Q: The target is a SarA/Rot family transcriptional regulator from Staphylococcus: MNHTEKKIISELKKRHNLKLNDILFLHHLKTTDSRRISLHKVKQSIDFSLMEIHKSLTALTENGIIGKERSTEDERKVFITITDEQEEKMTEVLENFKILIKDTIQS

The starting nanobody is: QVQLVESGGGSVQPGESLRLSCQASGRNFFIPVMAWYRQAPGKQRELVARINTDDDTEYGDSAWGRFTISRDNTRNTVYLQMTSLNVEDTAVYYCNGRAFILGPGLIIEDYWGRGTQVTVSS

Here is the predicted structure of the unmutated complex.
């Protein structure tokens, strides 16, 4: 891992308590442009292992950035949920990450 | 923008080994995820190996136990060490990278190399 990557990862952890995979996962959710996203569909579209998906879903939920709920009719069906406030937080995190990359790569 | 360039392909006999390399280059990018895919004639492109952030690795079913993905400590280079090759490993091997690009907003894009041919024949 080069010096630039180590610095970005360290600052991401310090500022947001997130890993790089969590940013990739969050970006994927943002591009879906939906406030209720089937986890089954995410598993089919994101290029992550099941373990990576579980880790990012947990991290983003524990940090309050997204929610999840189970279907009342079939508890095997899980949906990722995003409130207006969480949408604003997602946008803030992604923008701050862009600034972090810019400051680290271009300085 | 990012360029990915593969090298190390060639012709070998069953049971032999090859090491593929892929180097990422460009300006204003960060590339946390790199991977190898392959496509044999008449088949769909399939994942061979991926190396993610924190050096976590994932292998496709065809590569399990025989191939190893790794990254250079100081450069944007990924390797695929292939051992115990058989004729079913004959394919074009593609380097893939997922990069963060500095633009008007945060952009995440996949980049693909042109591929390197691996041929295993008796």

How does it sit on the target?

A: All structures and binding effects here are computed, not measured. Numbering runs sequentially along each chain, without an antibody scheme. In CDR3, F100, L102, L106 and I108 cover a largely hydrophobic helical surface that includes target L24, F97 and I101. In CDR1, F30 rests on target E5, I8 and L20. Nanobody R50 and R98 form salt bridges with target D47.

Q: What does T53S/D54Q/E58D/G105D do?

A: In CDR2, T53 rests on target L20, D54 grazes target K19, and E58 lies near the like-charged target E52. In CDR3, G105 brushes target K98. The candidate is predicted to improve binding and is carried forward. S53 hydrogen-bonds to target E5 and Q54 settles against target K19, though R50 loses its salt bridge. The shorter D58 may ease repulsion, but no single mutation can take the credit.

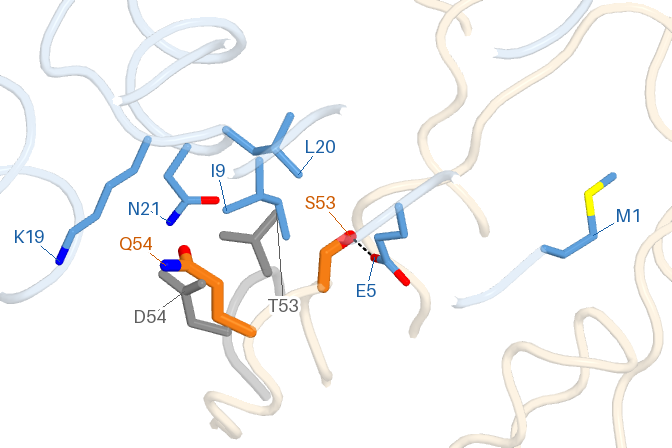
T53S and D54Q are shown near target E5, K19 and L20, with old side chains gray, new ones orange and target residues blue. In every panel, a dashed line is a polar contact in that particular model; the discussion ignores those that don't recur across predictions.

Q: What about S53N/D105P?

A: S53 hydrogen-bonds to target E5, and D105 only skims target K98. This pair is predicted to be very harmful. No reliable bound arrangement emerges, so contacts cannot explain why.

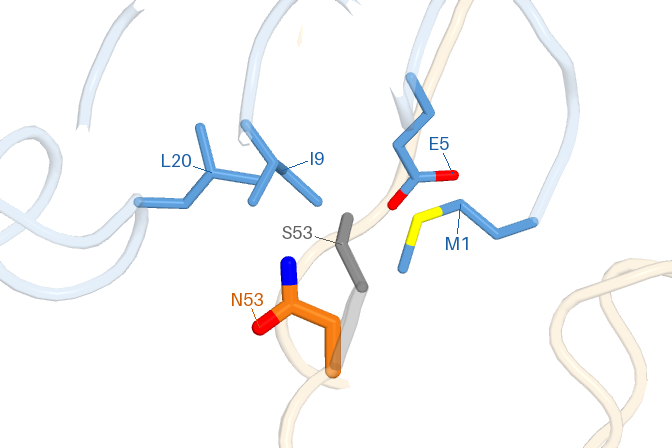
S53N is shown near target E5 and L20.

Q: And E109G?

A: E109, in CDR3, has no lasting target contact. Its replacement is predicted to impair binding. Salt bridges shift elsewhere: R50 and D105 gain them, while R71 and R98 lose theirs. Glycine may loosen the loop.

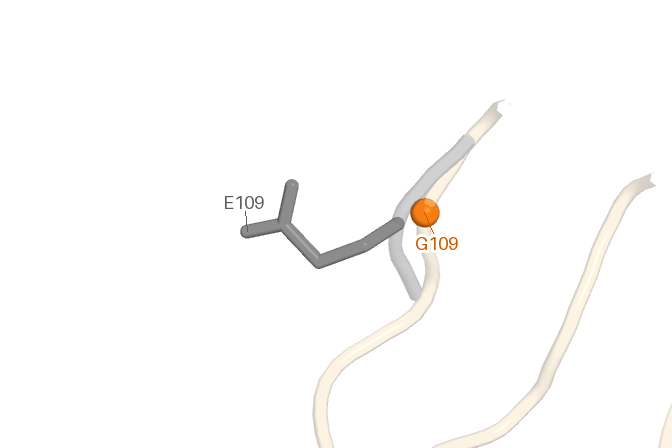
E109G is shown with no target residue close enough to draw.

Q: How does P32V/L106R fare?

A: P32, in CDR1, touches target L24, and L106 touches target H27, F97 and K98. The pair is predicted to be helpful and joins the best design so far. V32 keeps the contact, while R106 makes no steady one. Nanobody I107 now meets target K98, and D56 pairs with target K55, so the benefit may come from the loops resettling.

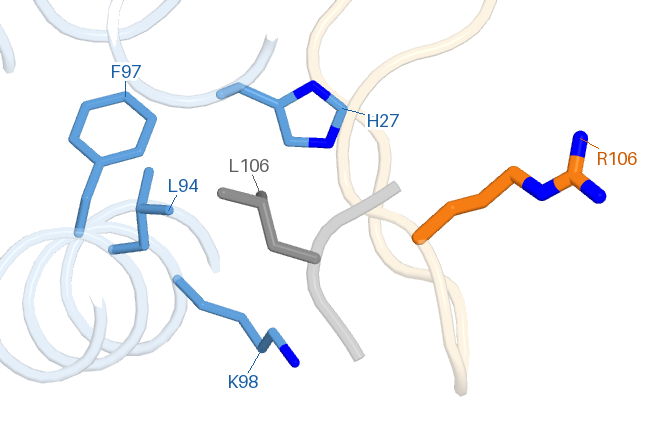
L106R is shown beside target H27, F97 and K98.

Q: What happens with D58Y/L102F?

A: D58 lies against target S49, and L102 spans target I101, K102, I105 and Q106. The mutations are predicted to impair binding sharply. Y58 hardly reaches target S49, F102 loses both isoleucines, and the D56 salt bridge disappears. One or both rings may fit poorly.

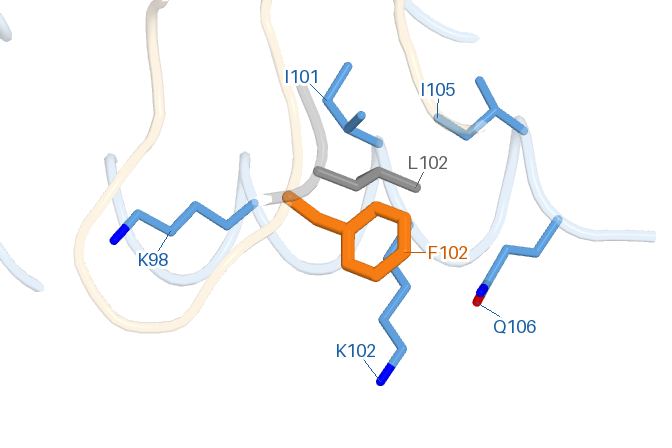
L102F is shown against target I101, K102, I105 and Q106.

Q: And S53Q alone?

A: In the best design so far, S53 only brushes target M1, E5 and L20. Glutamine is predicted to be very harmful. It hydrogen-bonds to target E5 and rests on target L20, but D56 loses its salt bridge. The longer side chain may displace CDR2, costing more than the new contacts return.

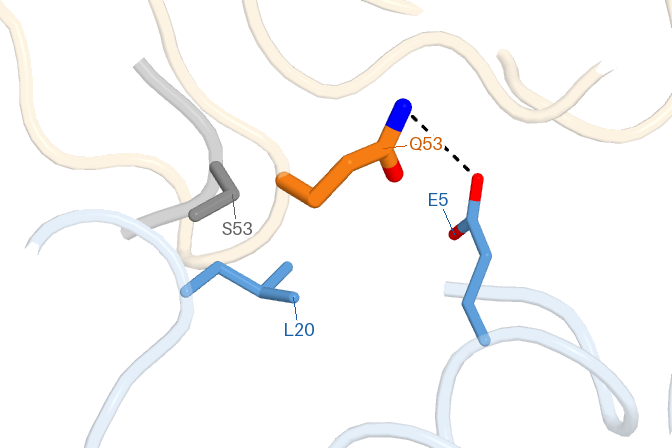
S53Q is shown with target E5 and L20.

Q: What does R50G/D56G do?

A: In CDR2, R50 lies against target D47 and hydrogen-bonds to its backbone. D56 pairs with target K55 but is also near the acidic target E52. The candidate is predicted to impair binding severely, with no dependable placement. Lost polar contacts or a floppier loop could be responsible.

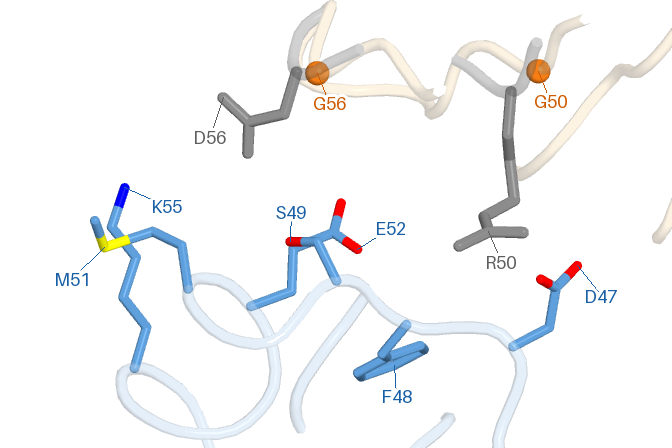
R50G and D56G are shown near target D47, E52 and K55.

Q: What about F30D/L102Q?

A: F30 covers target E5, I8 and L20, while L102 lies along the target helix from I101 to Q106. These mutations are predicted to be very harmful, and the complex cannot be modelled with confidence. Both remove hydrophobic surface, and D30 would plausibly be repelled by target E5.

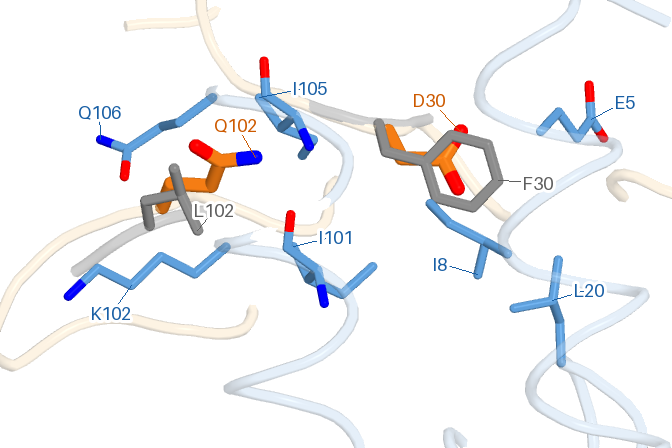
F30D and L102Q are laid onto the earlier design's pose, near target E5, I8, I101 and K102.

Q: And F29I/F30L?

A: F29 grazes target I105, and F30 still covers target E5, I8 and L20. Predicted binding improves, so both mutations stay. I29 and L30 touch the same residues as before, so the contacts leave the gain unexplained.

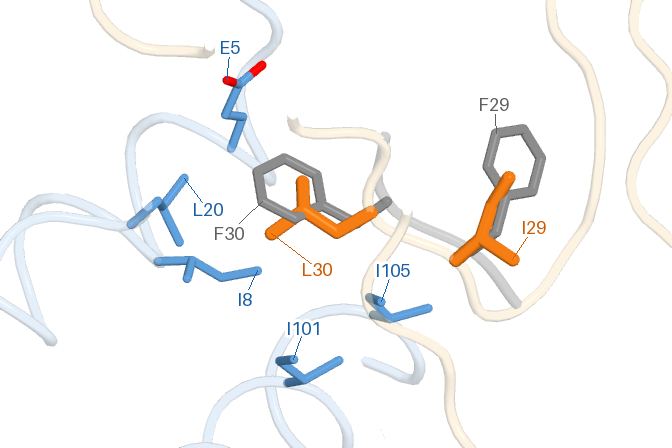
F29I and F30L are shown near target E5, I8, L20 and I105.

Q: How does R98N/P104G turn out?

A: In CDR3, R98 leans on target L24 and forms a salt bridge with target D47, while P104 skims target K98. The pair is predicted to impair binding greatly. Neither new residue holds a target contact. Asparagine lacks arginine's reach and charge, a likely cost, though the flexible glycine may contribute.

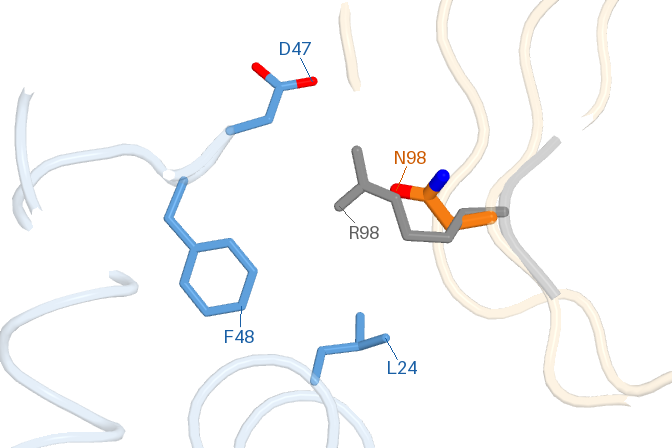
R98N is shown with target L24, D47 and F48.

Q: What does F100Y do?

A: F100 sits among target I23, L24, F97 and I101. Adding the hydroxyl is predicted to be very harmful, leaving no trustworthy pose. This nonpolar pocket probably offers it neither room nor a hydrogen-bond partner.

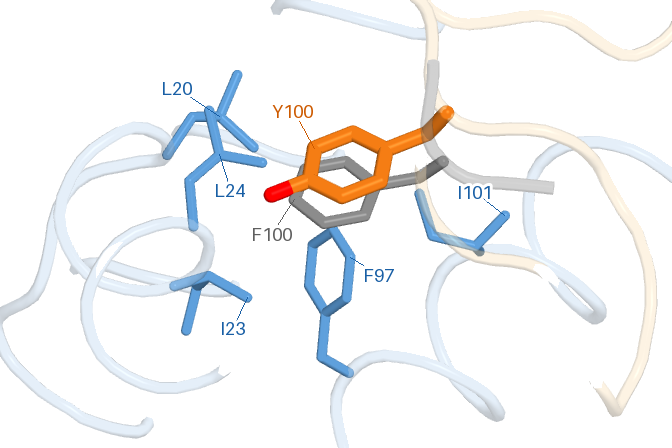
F100Y is shown among target I23, L24, F97 and I101.

Q: What about Q54Y/I107L?

A: Q54 touches target K19, and I107, in CDR3, touches target H27 and K98. The candidate is predicted to improve binding and becomes the best design so far. Y54 spreads over target I9, K19 and L20 and hydrogen-bonds to that leucine's backbone, while L107 adds target F97. Broader hydrophobic coverage at either site may outweigh R50 letting go of target D47.

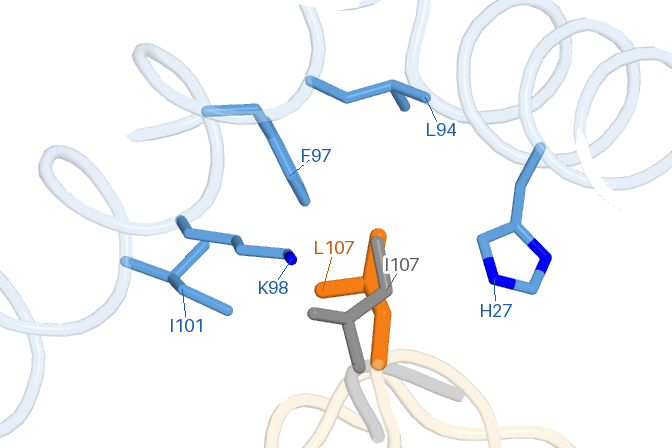
I107L is shown beside target H27, F97 and K98.

Q: And L102E?

A: L102 contacts target I101, K102, I105 and Q106. The mutation is predicted to be harmless but no real gain, so leucine stays. E102 touches only target K102, while nanobody N28 and F100 pick up target I105 and I101 respectively, perhaps compensating.

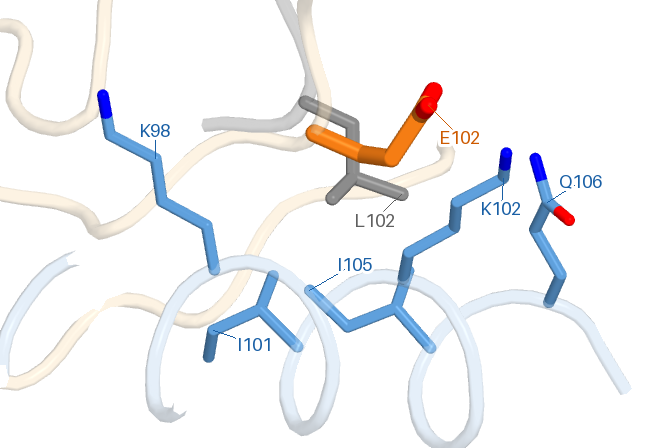
L102E is shown near target I101, K102, I105 and Q106.

Q: What happens with L30W/D58G?

A: L30 rests on target E5 and I8, and D58 on target S49. Predicted binding is strongly impaired. W30 adds target L20 and a hydrogen bond to target E5, but G58 loses contact, and both N52 and framework R71 lose polar links to the target. Tryptophan's bulk, glycine's flexibility or both may be to blame.

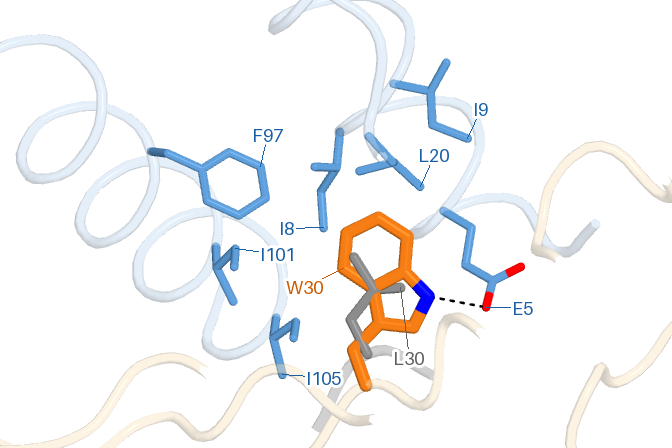
L30W is shown near target E5, I8 and L20.

Q: How about N52K?

A: N52, in CDR2, hydrogen-bonds to target E52. Lysine is predicted to be very harmful here. It forms a salt bridge with that glutamate, yet S53, Y54 and D58 each lose a contact. Accommodating the long side chain probably disturbs the loop.

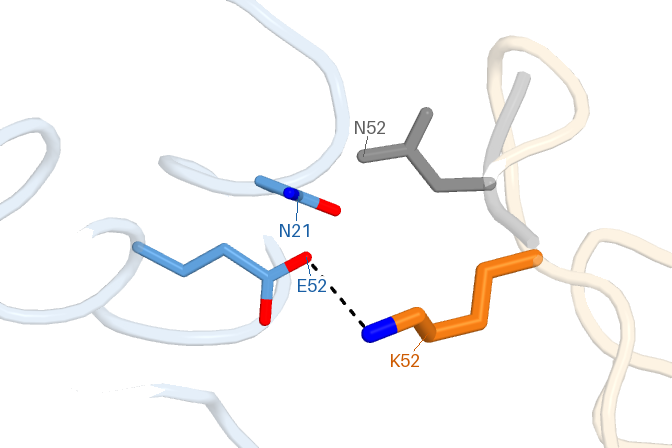
N52K is shown with target N21 and E52.

Q: And I108V?

A: I108 lies against target L24 and H27. Trimming it is predicted to be helpful, and valine is kept. It touches the same two residues, so the contacts offer no clear reason.

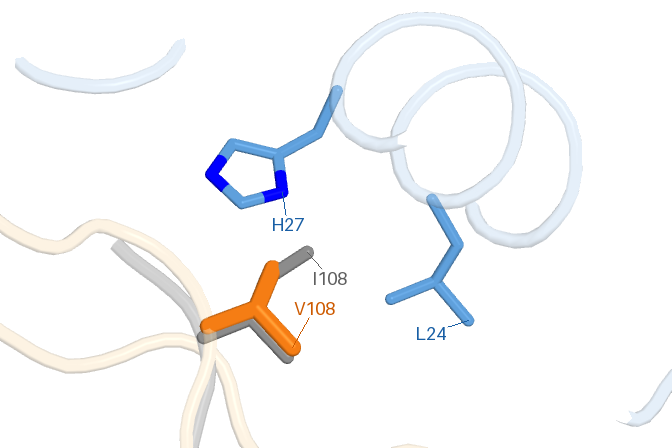
I108V is shown against target L24 and H27.

Q: What does L30F/L107I do?

A: L30 touches target E5 and I8, and L107 touches target H27, F97 and K98. Restoring the starting residues is predicted to impair binding heavily. F30 adds target L20 and I101, whereas I107 loses target F97. Crowding by the ring or poorer reach by isoleucine could explain it.

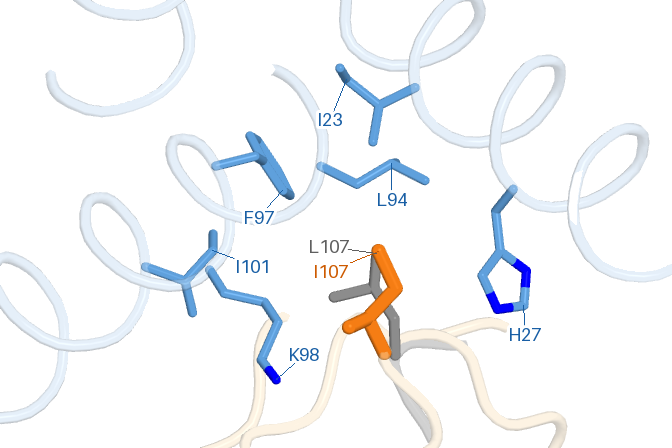
L107I is shown near target H27, F97 and K98.

Q: Which design is best overall?

A: The I108V candidate, which carries F29I/F30L/P32V/T53S/D54Y/E58D/G105D/L106R/I107L/I108V. It is predicted to bind far better than the start, with a confidently modelled interface. Its sequence is: QVQLVESGGGSVQPGESLRLSCQASGRNILIVVMAWYRQAPGKQRELVARINSYDDTDYGDSAWGRFTISRDNTRNTVYLQMTSLNVEDTAVYYCNGRAFILGPDRLVEDYWGRGTQVTVSS

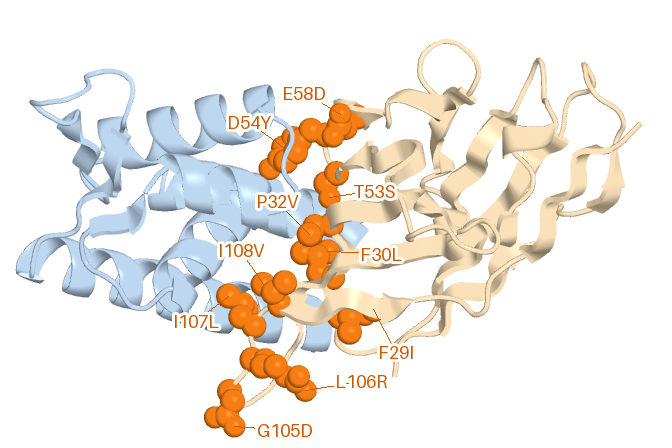
The final complex is shown with the target pale blue, the nanobody pale orange and side chains that differ from the start as orange spheres.

Q: So what does this target want from a binder?

A: The predictions favor closely fitted hydrophobic side chains on its helices. Nanobody F100 fills the pocket of target L20, I23, L24 and F97. V32 and V108 meet target L24, L107 reaches target F97, and Y54 covers target I9, K19 and L20. Leucine is favored at nanobody position 30, though it, V32, Y54 and L107 are judged only alongside other mutations. Nanobody position 102 accepts glutamate as well as leucine.

Around that core, the predictions favor polar partners for the target's acids: small S53 and charged R71 for target E5, N52 for target E52, and R98 for target D47. They argue against longer side chains at nanobody positions 52 and 53, a hydroxyl on F100, and new glycines in the loops. An added hydrogen bond or salt bridge is not expected to help if it unseats its neighbors.